Designing a minibinder against Gp34

A tryptophan in a loop of Gp34 is the most distinctive residue of this binding site. Alongside it lie a leucine-rich helix with a few charged side chains and a set of largely nonpolar strands.

Target sequence: MAHDLQKMMDGELVRLQLEIKKEQERRLAEKMIPVFGVWQSPINQYEFADPEQAISCAAGLLDKVLREVKDDLSKEGGLQGWNGNLLRIYVQHVNESDFAVLQPYLKDK

Starting binder, 80 residues: MKLEEVLERLKEYEDAGDKEKIEELRKEVKEEIGDIEKIEEMAREVVEMAKEAGSFESFASYISLYYTLIDILVELKKEQ

The predicted pose of the binder on its target:
Amino acid sequence: MAHDLQKMMDGELVRLQLEIKKEQERRLAEKMIPVFGVWQSPINQYEFADPEQAISCAAGLLDKVLREVKDDLSKEGGLQGWNGNLLRIYVQHVNESDFAVLQPYLKDK
Amino acid sequence: MKLEEVLERLKEYEDAGDKEKIEELRKEVKEEIGDIEKIEEMAREVVEMAKEAGSFESFASYISLYYTLIDILVELKKEQ
């Protein structure tokens, strides 16, 4: 939902600011929820609520690296195309409001 | 040379930021193993160790070891 700021009266902008501040203050009382991330590339990036599923995903991506290296070794041109994308993992803590927004996009929903 | 020894040394050198010792360790492992099939087996073994590490954060320590082995594998194939 977009607010068209150029069409709002000054009083409407002030009321919007107060509403935002009130919601931010309400969110300070929310619990923090861990989200587990696995990142290797823009197309191999996943987030999980369950750390065991994140581990399984990360391990599978490492297995894929080994398979890709072996495949490149058997092709004409060899390892010239392999770029060694480094697998990264992270934990991100979010409040309950943000978690609800993220939940449809988590790999394990 | 055992994977646990390599892991512990790699972590020590990485924590210290000692890039020269990291490179020396990589060369030492390559020299002692020197076999493409053995390095592949070691890499698969590291994945299994990482899965059994017991926490998501513990998994990260095996990633560096894994890529050290992959780098060795690539170098060995280039020398063929």

The binder meets the site with its third and fourth helices. All structures and binding outcomes here are computed, not measured. Each design makes one binder substitution in the template, meaning the best design so far, and is compared with it.

1. What does Y to V at position 66 do? Prediction: binding is stronger, and this design becomes the template. The tyrosine, in helix 4, touches target L62 and V65 and hydrogen bonds to the target's backbone. Valine keeps only L62, but binder A43, I70 and L73 gain contacts along the target helix, so a smaller residue may let the helices settle together.

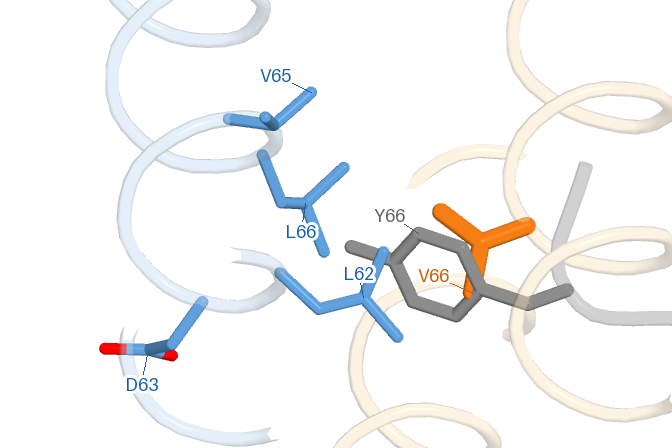
Y to V at position 66 beside target L62, V65 and L66, with the old side chain gray, the new one orange and target residues blue. Dashes in these pictures mark polar contacts in a single prediction; a bond that most other predictions lack is treated as absent in the text.

2. How does V to I at position 74 fare? Prediction: binding is about the same, and the template stays. Valine, in helix 4, touches target L79. The larger isoleucine also reaches W82, with no evident benefit.

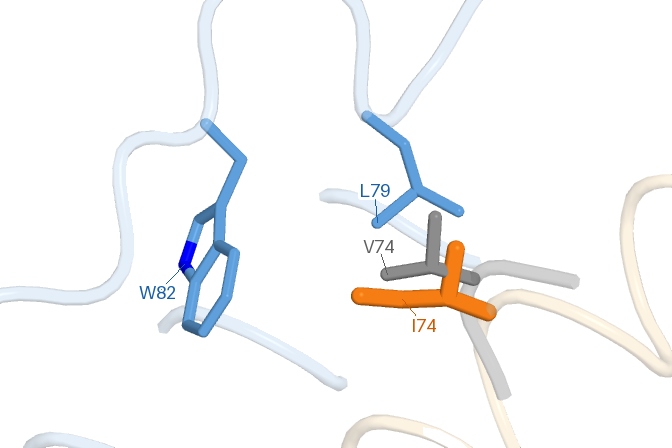
V to I at position 74, with target L79 and W82.

3. What about M to K at position 49? Prediction: the substitution is harmless but is not kept. Neither side chain at this helix 3 position makes lasting contact with the target.

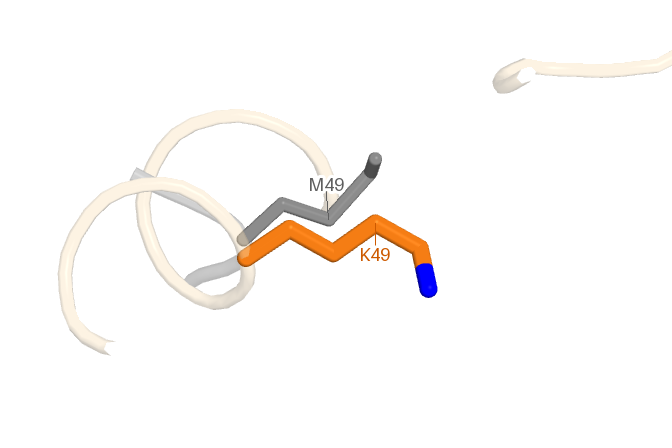
M to K at position 49, with no target residue near enough to show.

4. What follows from V to E at position 74? Prediction: binding hardly changes, so valine stays. Glutamate still rests against target L79, perhaps using its carbon stem while its charge stays in water.

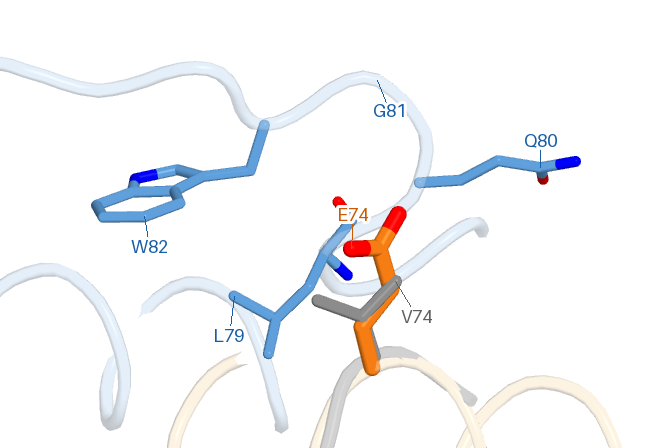
V to E at position 74, with target L79, Q80, G81 and W82.

5. Does A to I at position 53 change anything? Prediction: the effect is neutral, and the template stands. From this binder loop, both residues only graze target I55.

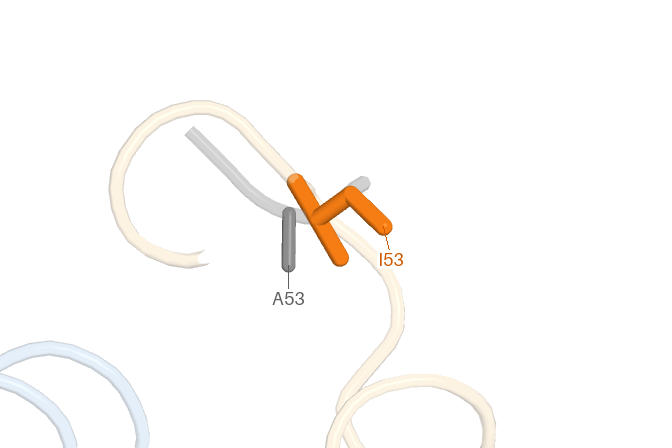
A to I at position 53, with no target residue within drawing range.

6. What happens with E to D at position 40? Prediction: binding holds level, and glutamate is retained. Both helix 3 residues lie against target K70. Aspartate adds a salt bridge to it, but exposed charge pairs often yield little because water competes for them.

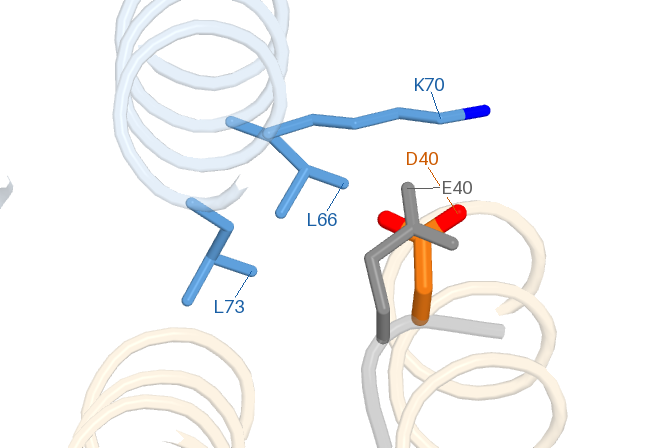
E to D at position 40, with target L66, K70 and L73.

7. How does Y to M at position 67 fare? Prediction: binding is weaker, so tyrosine stays. Its ring, on helix 4, lies against target W82 and L86, and it hydrogen bonds to the backbone of N85. Methionine touches target L86 and L87 but gives up W82 and that bond, suggesting that this loop favors a ring with a polar tip.

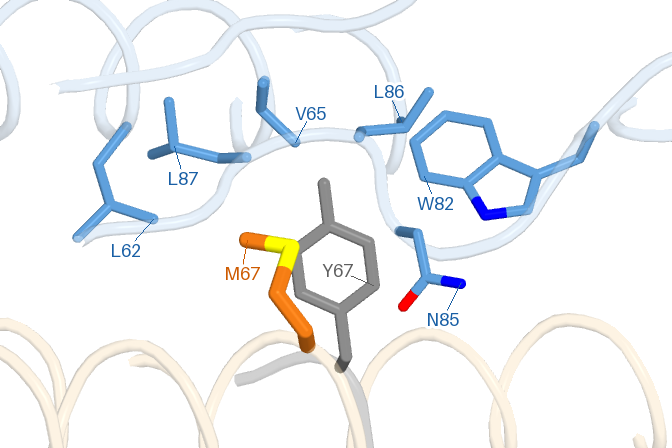
Y to M at position 67, with target W82, N85, L86 and L87.

8. What does A to L at position 53 do? Prediction: it makes no real difference and is set aside. Like alanine, leucine in this loop merely brushes target I55.

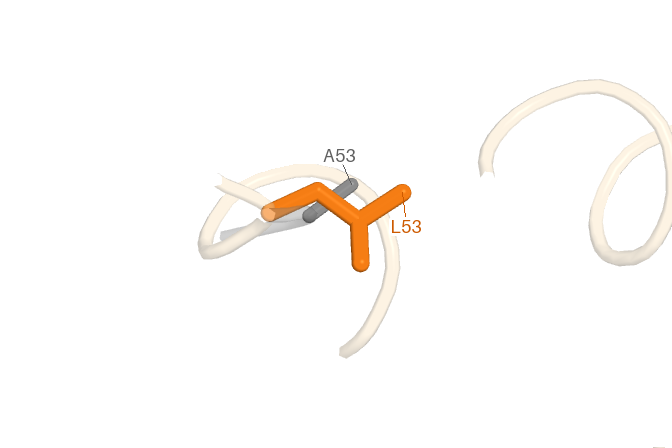
A to L at position 53, with no target residue close enough to draw.

9. What about E to L at position 57? Prediction: the substitution is harmless, and the template is unchanged. Leucine, on helix 4, settles against target V91, which glutamate scarcely reaches, yet the added nonpolar contact brings no clear gain.

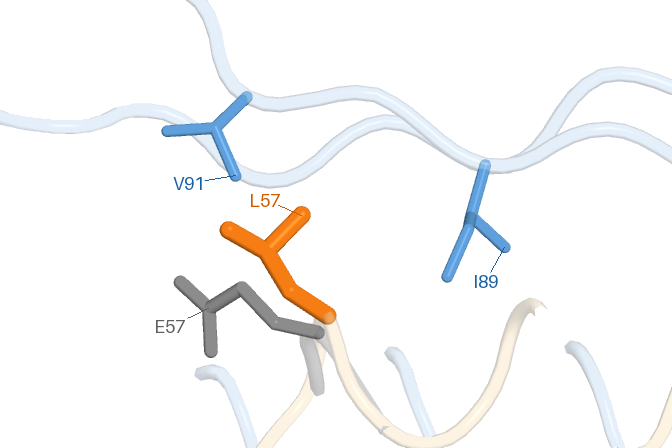
E to L at position 57, with target I89 and V91.

10. What comes of I to V at position 36? Prediction: binding is much the same, and isoleucine remains. Shortening this helix 3 side chain loses its contact with target L73, which appears dispensable.

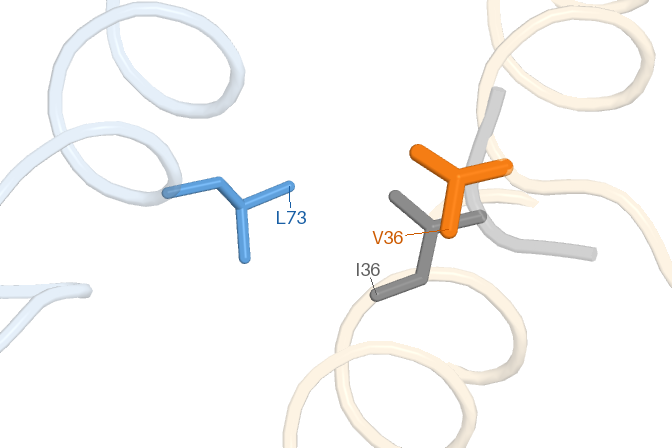
I to V at position 36, with target L73.

11. Does K to H at position 77 matter? Prediction: there is little effect, so lysine stays. Near the end of helix 4, histidine copies lysine in touching target L73 and hydrogen bonding to its backbone.

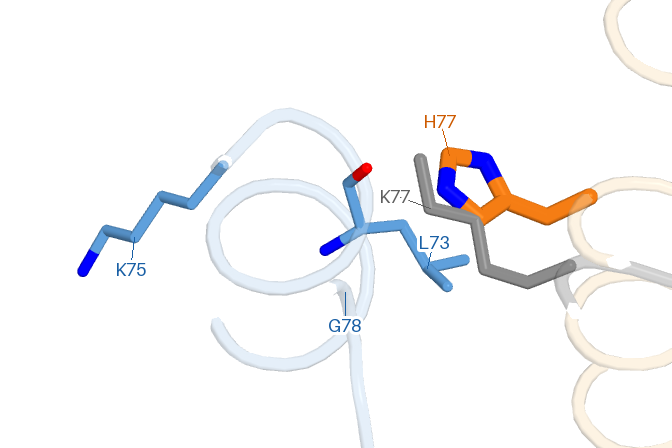
K to H at position 77, with target L73, K75 and G78.

12. What happens with F to W at position 56? Prediction: binding is comparable, and phenylalanine is kept. Either ring, on helix 4, covers target F36, A54 and I89 through V91. Tryptophan trades target V38 for I55, and binder R44 gains a salt bridge to target D63. This nonpolar patch seems to accept both aromatics.

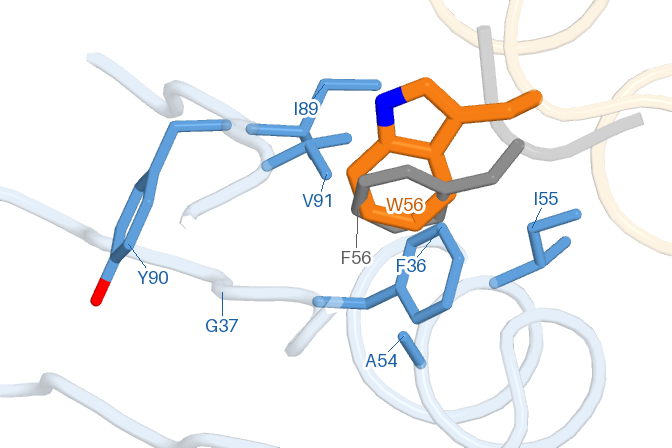
F to W at position 56, with target F36, A54, I55, I89, Y90 and V91.

13. What follows from K to E at position 77? Prediction: the charge reversal is neutral and is not adopted. Packing moves from target L73 to G78 and L79, and the backbone hydrogen bond moves to L79, so one attachment may simply replace another.

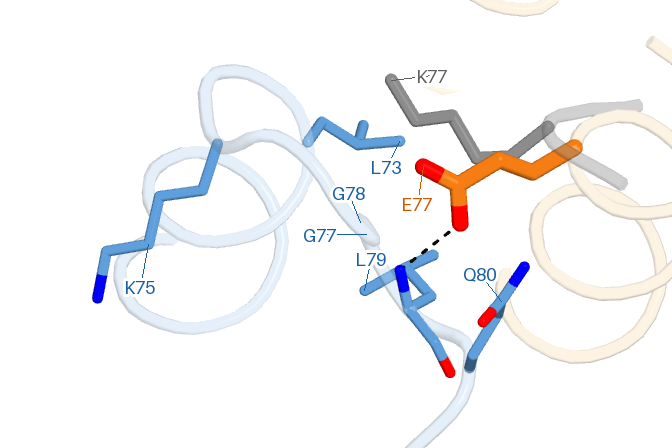
K to E at position 77, with target L73, G78 and L79.

14. How does A to M at position 50 fare? Prediction: binding stays level, and the template holds. Alanine, in helix 3, skims target I55, whereas methionine reaches A58 and L62. Binder F59 meanwhile loses target A58, A59 and I89, so the two side chains may compete for space.

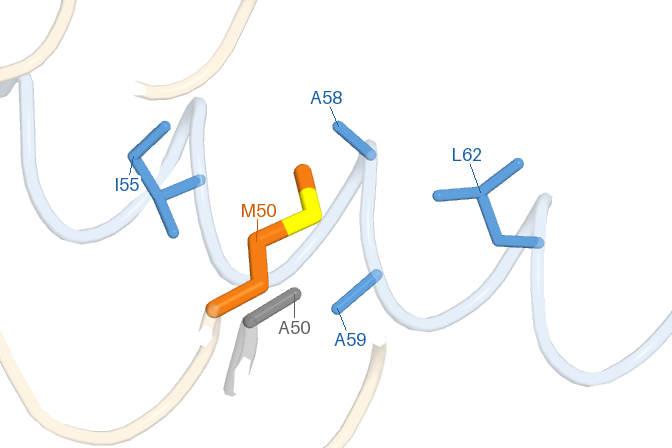
A to M at position 50, with target I55, A58, A59 and L62.

15. What about F to L at position 59? Prediction: the substitution is helpful, and this design is the new template. Phenylalanine, in helix 4, touches target I55, A58, A59, L62 and I89, while leucine keeps only I55. Elsewhere, binder K51, Y67 and K77 gain contacts, and binder R44 no longer sits near the like charge of target K70. Less bulk may improve the overall fit, though the local contacts alone do not explain the result.

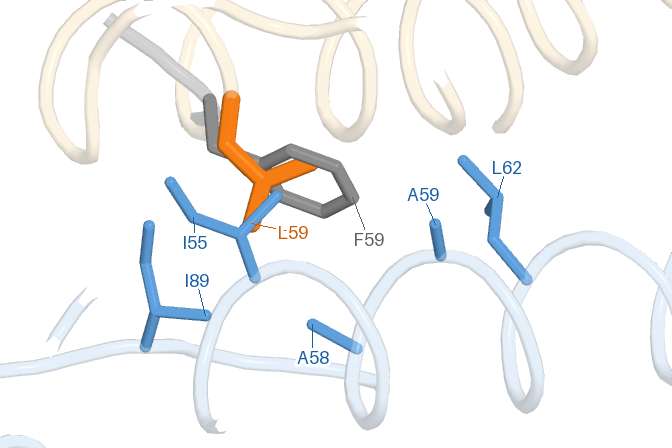
F to L at position 59, with target I55, A58, A59, L62 and I89.

16. What does V to T at position 66 do? Prediction: binding is essentially unchanged, so valine stays. Threonine has a similar branched shape and also touches target L62, suggesting that size matters more here than polarity.

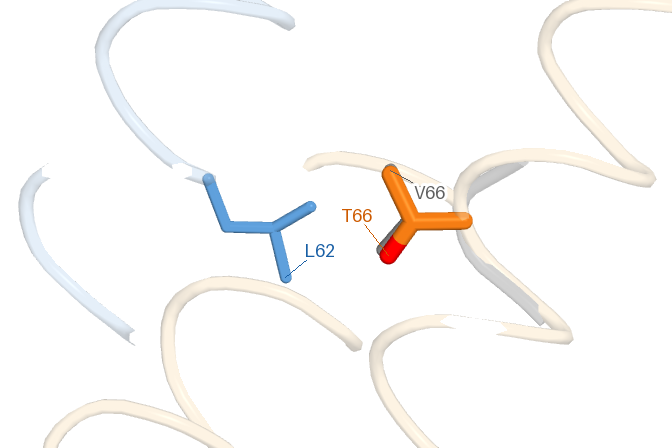
V to T at position 66, with target L62.

17. What comes of I to D at position 36? Prediction: it is harmless but is not carried forward. Aspartate loses isoleucine's contact with target L73, as valine does, again implying that this contact contributes little.

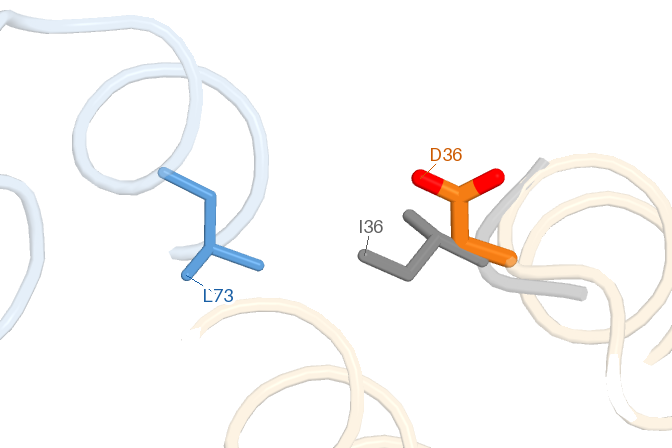
I to D at position 36, with target L73.

18. What happens with I to G at position 63? Prediction: binding is far weaker, and isoleucine stays. In the middle of helix 4, it presses against target L87, while glycine only just reaches target L62. Binder I36 and K77 also lose contacts. Removing the side chain probably leaves a nonpolar cavity, and glycine may loosen the helix too.

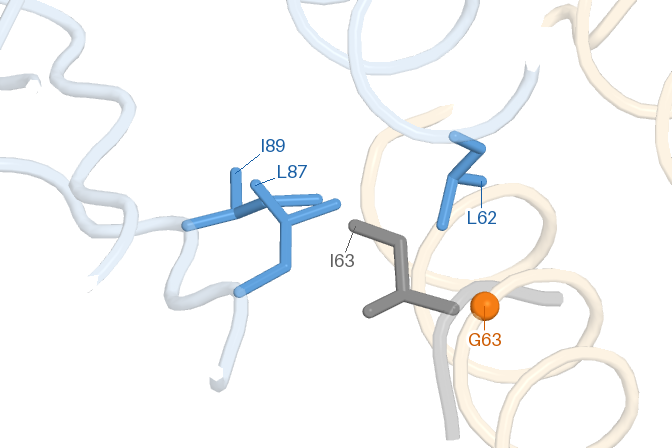
I to G at position 63, with target L62, L87 and I89.

The best overall is design 15, which combines Y to V at position 66 with F to L at position 59. Its predicted binding is far stronger than that of the starting binder, and its interface is modelled with confidence.

Final sequence: MKLEEVLERLKEYEDAGDKEKIEELRKEVKEEIGDIEKIEEMAREVVEMAKEAGSFESLASYISLVYTLIDILVELKKEQ

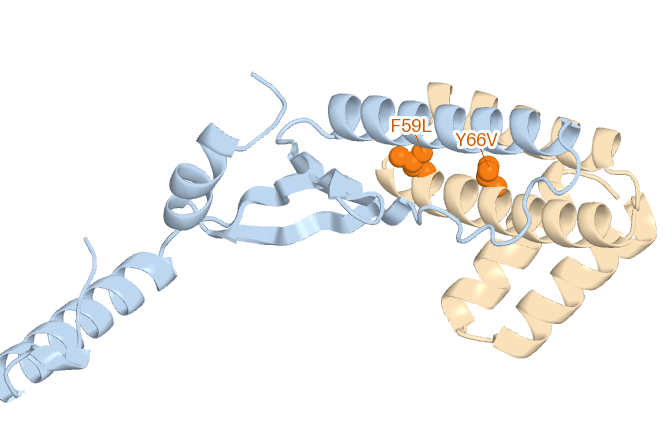
The final complex, with the target pale blue, the binder pale orange and the substituted side chains at positions 59 and 66 as orange spheres.

Against Gp34, the predictions favor a mostly nonpolar helix 4 face with carefully sized side chains. Binder I63 supplies hydrophobic bulk against target L87, and binder Y67 combines ring packing with hydrogen bonds to the target's backbone around N85. Position 56 covers the strands about equally well with phenylalanine or tryptophan. Facing the target helix, smaller residues are preferred: leucine at 59, and valine or threonine at 66. In the final model, binder I70 and V74 meet target W82, while helix 3 lines the target helix and binder K51 pairs with target D63.

The predictions argue against glycine at 63, methionine at 67, and the original aromatic rings at 59 and 66. They are indifferent to the substitutions tried at binder positions 36, 40, 49, 50, 53, 57, 74 and 77, even those that add a contact. What they favor most is a good fit at the center of the interface.